Substitutions in a minibinder against a Bacillales DUF4440 protein

The target was a DUF4440 domain-containing protein from Bacillales: MRFYERNGQKKDSNKGDTMEELTKLLKSQEEALLTAEVRTSLDRLSELLDDDFFEFGSSGTVIHKEDVFAENQKTVPHWKLSHFQVRMLAVDTALATYFIINKNSGRRTLRSSIWQNKQGKWKMVFHQGTVTKWDPEQLNSLLT

The starting design was a 63-residue minibinder: SRRERLRRERRRARRELRRALRRARTPEEVRAIFRYFENNHGMDDYYNPGYEDDYEEALRRVA

The predicted pose of the binder on its target:
Amino acid sequence: MRFYERNGQKKDSNKGDTMEELTKLLKSQEEALLTAEVRTSLDRLSELLDDDFFEFGSSGTVIHKEDVFAENQKTVPHWKLSHFQVRMLAVDTALATYFIINKNSGRRTLRSSIWQNKQGKWKMVFHQGTVTKWDPEQLNSLLT
Amino acid sequence: SRRERLRRERRRARRELRRALRRARTPEEVRAIFRYFENNHGMDDYYNPGYEDDYEEALRRVA
Repeated sequence: MRFYERNGQKKDSNKGDTMEELTKLLKSQEEALLTAEVRTSLDRLSELLDDDFFEFGSSGTVIHKEDVFAENQKTVPHWKLSHFQVRMLAVDTALATYFIINKNSGRRTLRSSIWQNKQGKWKMVFHQGTVTKWDPEQLNSLLT
Repeated sequence: SRRERLRRERRRARRELRRALRRARTPEEVRAIFRYFENNHGMDDYYNPGYEDDYEEALRRVA
């Protein structure tokens, strides 16, 4: 029993734990970017966004890192994040996908972010939003 | 430059949003106005400075 558990634990648990840990980290970093604390601090933004970061906005705009900085922002968006998933594209590159609903307006978007490990730190290099009519319940049936 | 043009367009859109919100008389009107600007003027771009402050102010006024 112990010898089989050790072998199985060596292979499966280490990989599973690493992906679970990365998913939790990247989700927390995505959520941090939605806070006034981070958005009003260029230093905090630079810890999370790559210098060459850009976004294709859900309304068809292009946003660069300096456009994210909101020195005088008083409130945060009332966004609810769900269906957060991470997929490795390479050893140092991850794709995060998720769903956002703005609880004030009801506007729904699908979101994708590319994160890259740079010198031991995961920084977002790209983000894109796409407007959708689906709600979370409908997305479950489409994703499974 | 394209970035400067985009910033000017956003400032113009925010002025128009504020003008429309000042005319709103109910929370339903405030939500409809904000949703229109989200869809047509880039107000809900994930990492753009939040126009949510204008929305929250208007909601408090008509509450």

The site combined target helices, strands and loops, offering acidic groups such as Glu66 and Asp67, arginines such as Arg39 and Arg107, and hydrophobic side chains such as Leu49 and Phe53. The binder had three helices, with a loop joining the second to the third. Every structure and binding effect here was computed, not measured. Each mutant was made from the current lead, the best design so far, and compared with it.

The first mutant, R31H+Y46Q+Y47K, changed one residue in the second helix and two in the loop. The model could not place the starting design reliably, so their original contacts were unknown. The mutant came out behind in the prediction. Its position was equally uncertain, leaving no structural explanation.

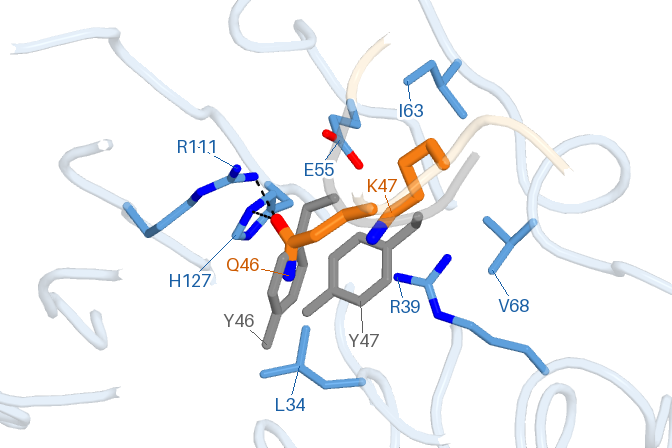
Y46Q+Y47K near target Arg39, Glu55 and Ile63, with old side chains in gray, new ones in orange and target residues in blue. Only one of the repeated predictions is pictured each time, with dashes for its possible hydrogen bonds; the text follows the consensus of the predictions, so the two can differ.

D53E lengthened an acidic side chain in the third helix, again with no known contacts. It was predicted to be harmless but brought no gain. The binder still had no settled position, and the starting design remained the current lead.

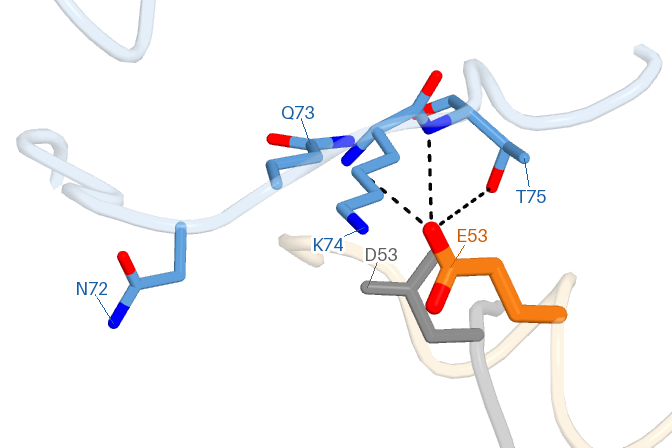
D53E near target Asn72, Gln73, Lys74 and Thr75.

R3H replaced an arginine of unknown contacts early in the first helix. This mutant was more likely to bind, by the model, and became the current lead. The binder now had a defined position, with His3 resting against the target's Glu66 and Asp67 and hydrogen bonding to the latter. A compact ring that can donate a hydrogen bond may have suited this acidic patch better than a long, flexible arginine.

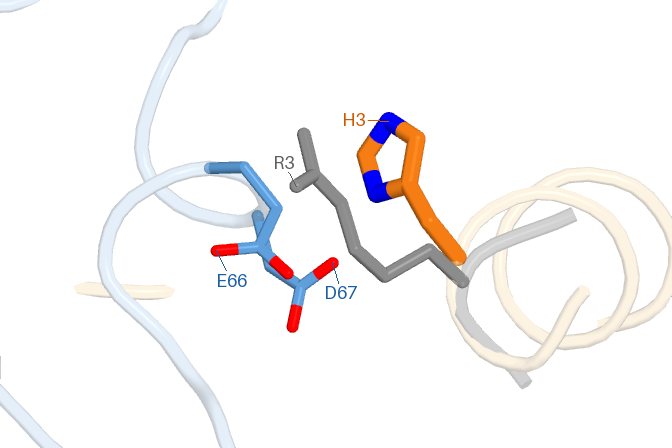
R3H beside target Glu66 and Asp67, with the old binder overlaid on the new pose.

E52V removed a third-helix glutamate that lay against the target's Pro77 and hydrogen bonded to its Asn104. The substitution was predicted to diminish binding. The model could no longer place the binder with certainty, perhaps because this particular lead relied on a hydrogen bond that valine's side chain cannot make.

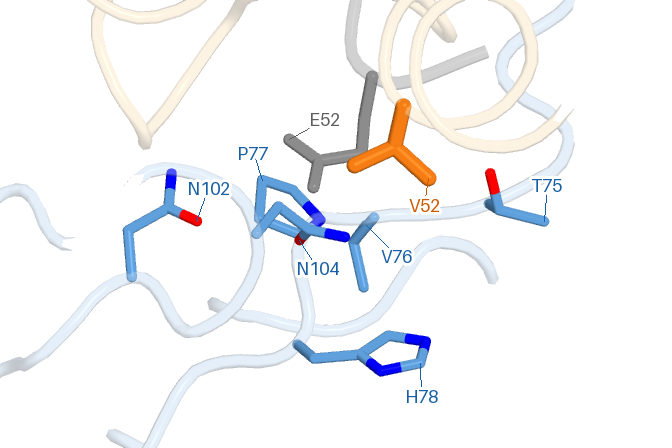
E52V near target Pro77, His78 and Asn104.

D44S+N48Q+E52Y altered the same glutamate and two loop residues. Asp44 had hydrogen bonded to the target's Ser58, while Asn48 only grazed its Arg39, Gln73 and Pro77. The combination was predicted to be harmful. The binding geometry became unreliable, and no single substitution could be blamed.

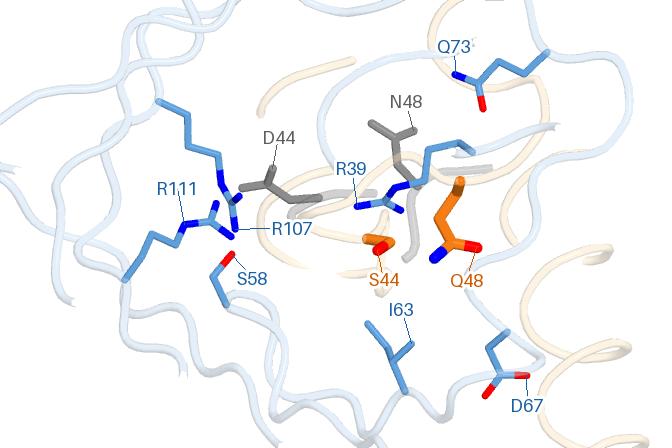
D44S+N48Q near target Arg39, Ser58, Gln73 and Arg111.

R2Y replaced a first-helix arginine that formed a salt bridge with the target's Glu66. Predicted binding hardly changed, and the current lead stayed. Tyr2 leaned on the target's Val62 and hydrogen bonded to its backbone, while the binder's His3 and Leu6 gained contacts with target His64 and Thr61, respectively. These may have offset the lost salt bridge.

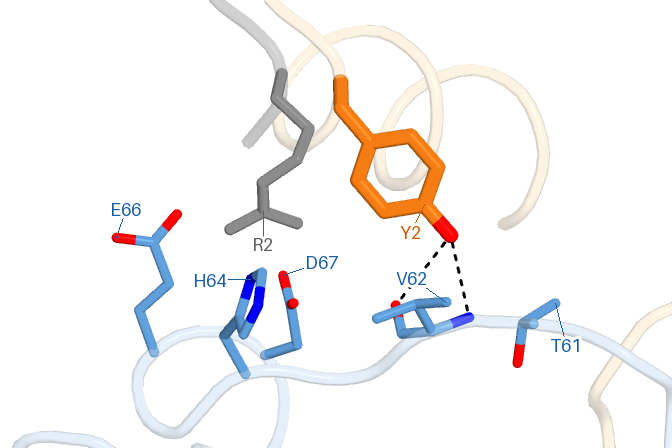
R2Y near target Val62, His64 and Glu66.

R2I+L6I+R35Q changed Arg2 again, along with Leu6, which touched the target's Asp67, and Arg35, which hydrogen bonded to the backbone of its Ser105. The mutant was less likely to bind, by the model, and had no dependable placement. Isoleucine's branching near the backbone suits helices less well than leucine's shape, but the cause was not isolated.

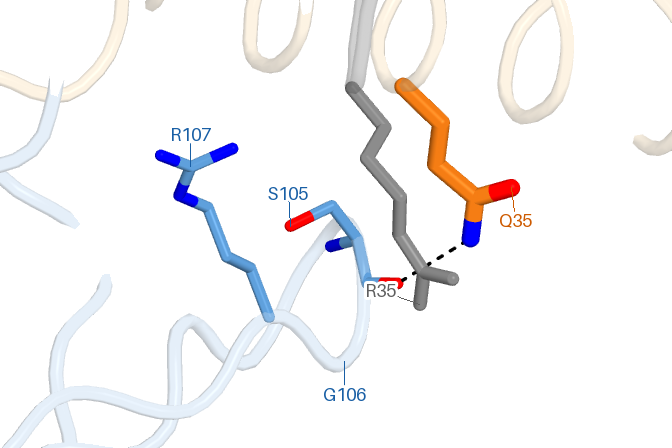
R35Q near target Ser105, Gly106 and Arg107.

Y47F removed the hydroxyl from a loop tyrosine that sat against the target's Ile63 and Asp67. It was predicted to boost binding greatly and was carried forward. Phe47 settled among the target's Arg39, Leu49, Phe53 and Val68, and its backbone hydrogen bonded to target Glu55. Burying a hydroxyl without a partner is costly, so the plain ring probably entered this largely hydrophobic pocket more easily. Contacts also shifted elsewhere: the binder's Arg10 gained a salt bridge with target Glu71, and its Asp44 traded a hydrogen bond to target Ser58 for one to Trp79.

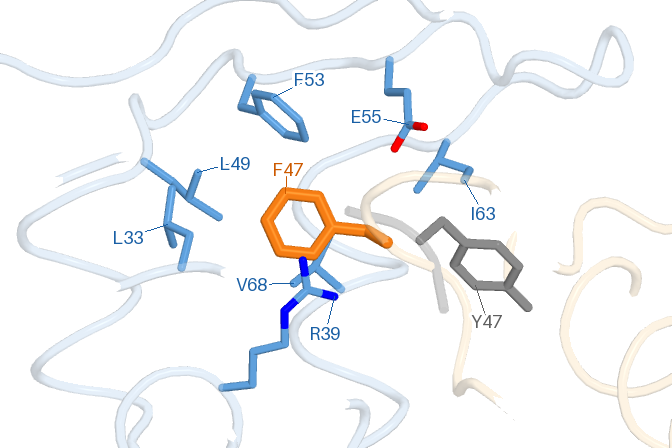
Y47F among target Arg39, Leu49, Phe53, Glu55 and Val68.

G50A added a methyl group to a loop glycine that just brushed the target's Thr75. The mutant came out far behind in the prediction. Ala50 made fuller contact with that threonine and the binder's Arg2 lost a hydrogen bond to target His64, which hardly explained so large a drop. The loop may have needed a backbone conformation that glycine adopts more readily than alanine.

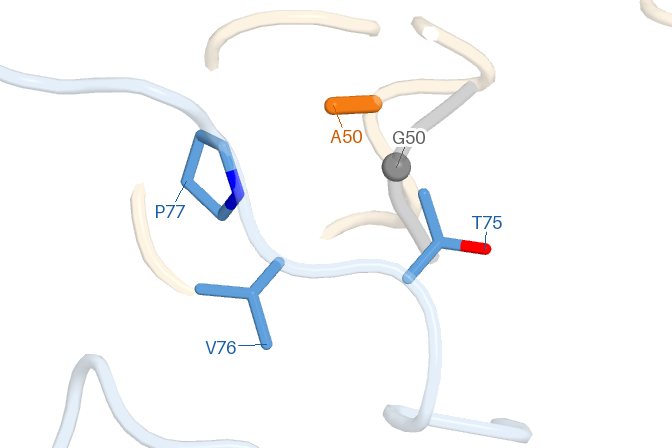
G50A near target Thr75, Val76 and Pro77.

N39W+E52T+Y55Q spanned the second and third helices. Asn39 had hydrogen bonded to the target's Arg107, Glu52 lay along its Pro77 and His78, and Tyr55 covered its Asn104 and hydrogen bonded to that residue's backbone. The set was predicted to destabilize the complex severely. No clear binding arrangement remained, possibly because several supports were disturbed together.

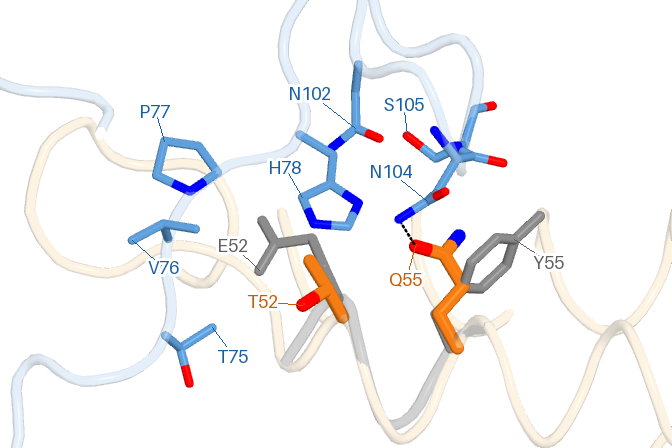
E52T+Y55Q near target Pro77, His78, Asn104 and Ser105.

R7L replaced a first-helix arginine that made only glancing contact with the target's Ala70 and Glu71. The substitution was predicted to be helpful, and the mutant became the current lead. Leu7 fitted against both residues, the binder's Arg14 gained a salt bridge with target Glu71, and His3 recovered its hydrogen bond to target Asp67. Leucine probably matched the alanine and the nonpolar stem of the glutamate, leaving the charged tip to nearby arginines.

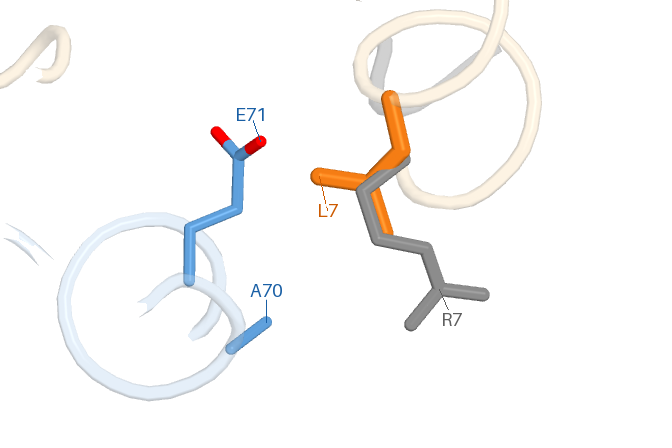
R7L against target Ala70 and Glu71.

Y55E changed only the binder tyrosine that covered the target's Asn104 and bonded to its backbone. This mutant was far less likely to bind, by the model. Its placement became uncertain, suggesting that a charged side chain was a poor replacement for the tyrosine's nonpolar surface.

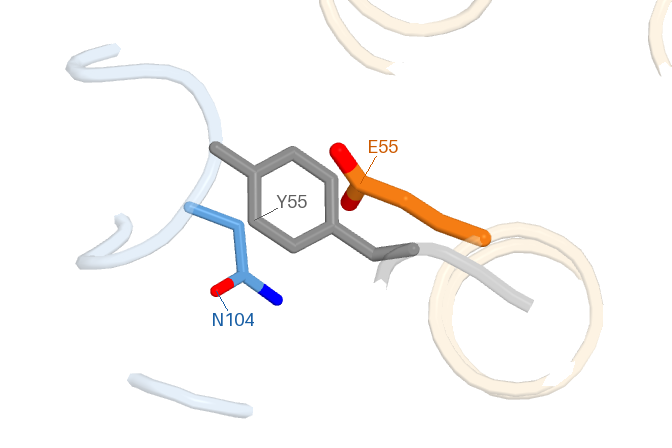
Y55E near target Asn104.

N39E+F47Y+Y55W changed three binder residues: the asparagine bonded to target Arg107, the phenylalanine in the hydrophobic pocket and the tyrosine on target Asn104. Together they were predicted to diminish binding sharply. Glu39 found no lasting partner, and Trp55 touched the asparagine without the backbone hydrogen bond. Tyr47 shifted toward the target's Leu33, Met124 and His127 and hydrogen bonded to its Glu30, while the binder's Leu7, Arg10 and Arg14 all lost hold of target Glu71. The restored hydroxyl may have pulled the loop out of place, consistent with the earlier Y47F result, though the other substitutions could have contributed.

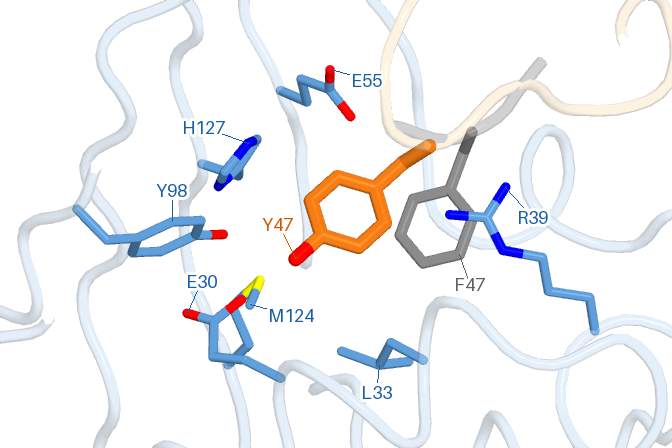
F47Y near target Glu30, Leu33, Met124 and His127.

F34A+N39D+Y55L revisited Asn39 and Tyr55, with their bonds to the target's Arg107 and Asn104, and trimmed a second-helix phenylalanine that skimmed its Ser105. The mutant came out ahead in the prediction and became the current lead. Asp39 formed a salt bridge with target Arg107, Leu55 lay across target Asn104 and Ser105, and Ala34 stayed peripheral. The binder's Asp44 regained its bond to target Ser58, though Arg35 lost contacts. Charge pairing and a compact hydrophobic side chain were plausible reasons for the gain, but no substitution could be credited alone.

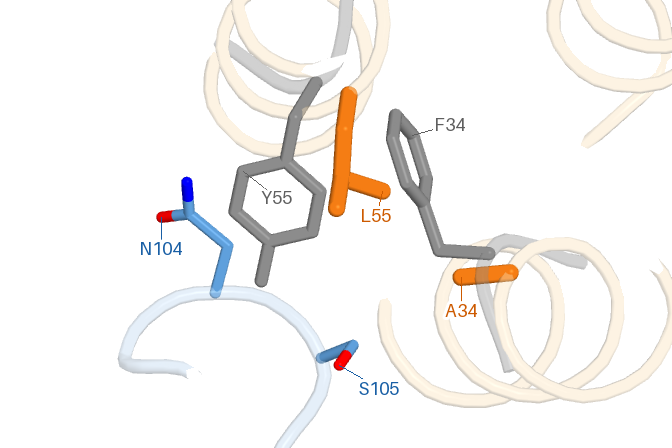
Y55L and F34A near target Asn104 and Ser105.

E52V was then made in this new background, where Glu52 touched the target's Pro77 and His78 and hydrogen bonded to its Asn104. This time it was predicted to be harmless, with no gain to carry forward. Val52 made only faint contacts, while the binder's Arg35 met target Arg107 and its Asp44 switched from target Ser58 to Trp79. The interface had probably acquired enough support elsewhere to spare the glutamate.

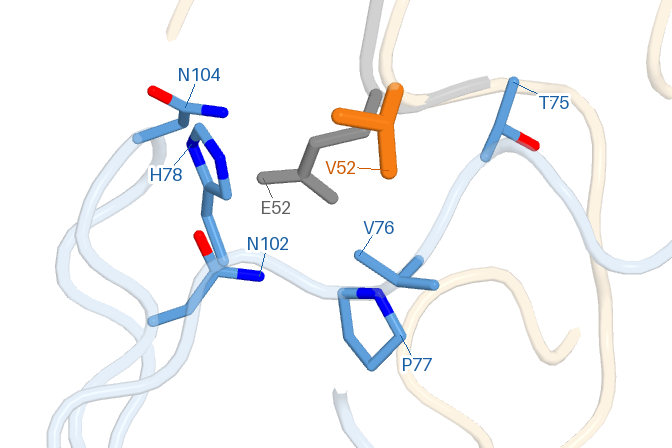
E52V near target Thr75, Val76, Pro77 and Asn104.

R12E+H41Y+E52V combined removal of that glutamate with changes at Arg12, which had no persistent target contact, and His41, which grazed the target's Ser59. The mutant came out about level in the prediction and was not kept. Glu12 remained unengaged, and Tyr41 and Val52 touched the target only lightly. Even a charge reversal was tolerated, presumably because it lay outside the interface.

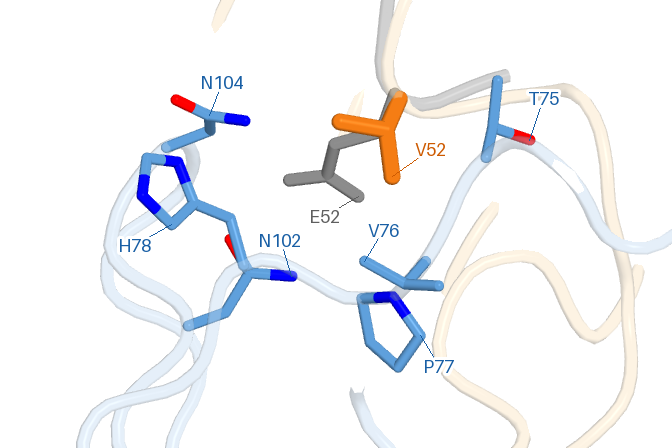
E52V near target Val76, Pro77, His78 and Asn104.

H41Y on its own replaced the histidine at the end of the second helix, at the fringe of the target's Ser59. It was predicted to neither boost nor diminish binding, and the current lead stood. Tyr41 also scarcely reached the serine, so the larger ring apparently had little to engage.

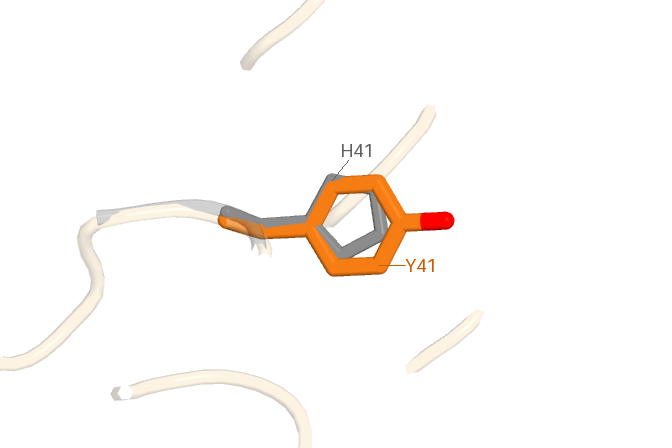
H41Y, with no target residue close enough to be drawn.

The best design overall carried R3H+R7L+F34A+N39D+Y47F+Y55L. It was far more likely to bind than the starting design, by the model, and its predicted interface was well defined. Its sequence was: SRHERLLRERRRARRELRRALRRARTPEEVRAIARYFEDNHGMDDYFNPGYEDDLEEALRRVA

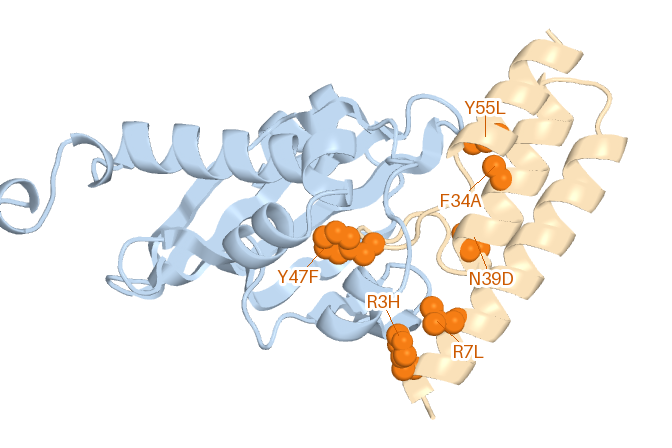
The final complex, with the target in pale blue, the binder in pale orange and side chains that differ from the start as orange spheres.

The predictions favored an aromatic anchor in the binder's loop. Position 47 did best as phenylalanine, in the pocket formed by the target's Arg39, Leu49, Phe53 and Val68. Its neighbor Tyr46 lay against the target's Leu33, Leu34, Trp79, Met124 and His127, with a hydrogen bond to target Glu30, although it was never changed alone. Glycine was strongly preferred over alanine at binder position 50.

On one flank, the model favored histidine at binder position 3 against the target's Glu66 and Asp67, and leucine at position 7 against its Ala70 and Glu71, with binder arginines 2, 10 and 14 pairing with these acids. On the other, the best design set Asp39 and Asp44 against the target's Arg107, with Asp44 also reaching target Arg111, and laid Leu55 over target Asn104 and Ser105. Evidence for Asp39 and Leu55 came only from a combined mutant.

The predictions argued against a hydroxyl on the ring at binder position 47, a methyl group at 50 and glutamate at 55. Substitutions at 12 and 41 offered nothing, and Glu52 could be replaced without a predicted cost only once the rest of the interface had improved.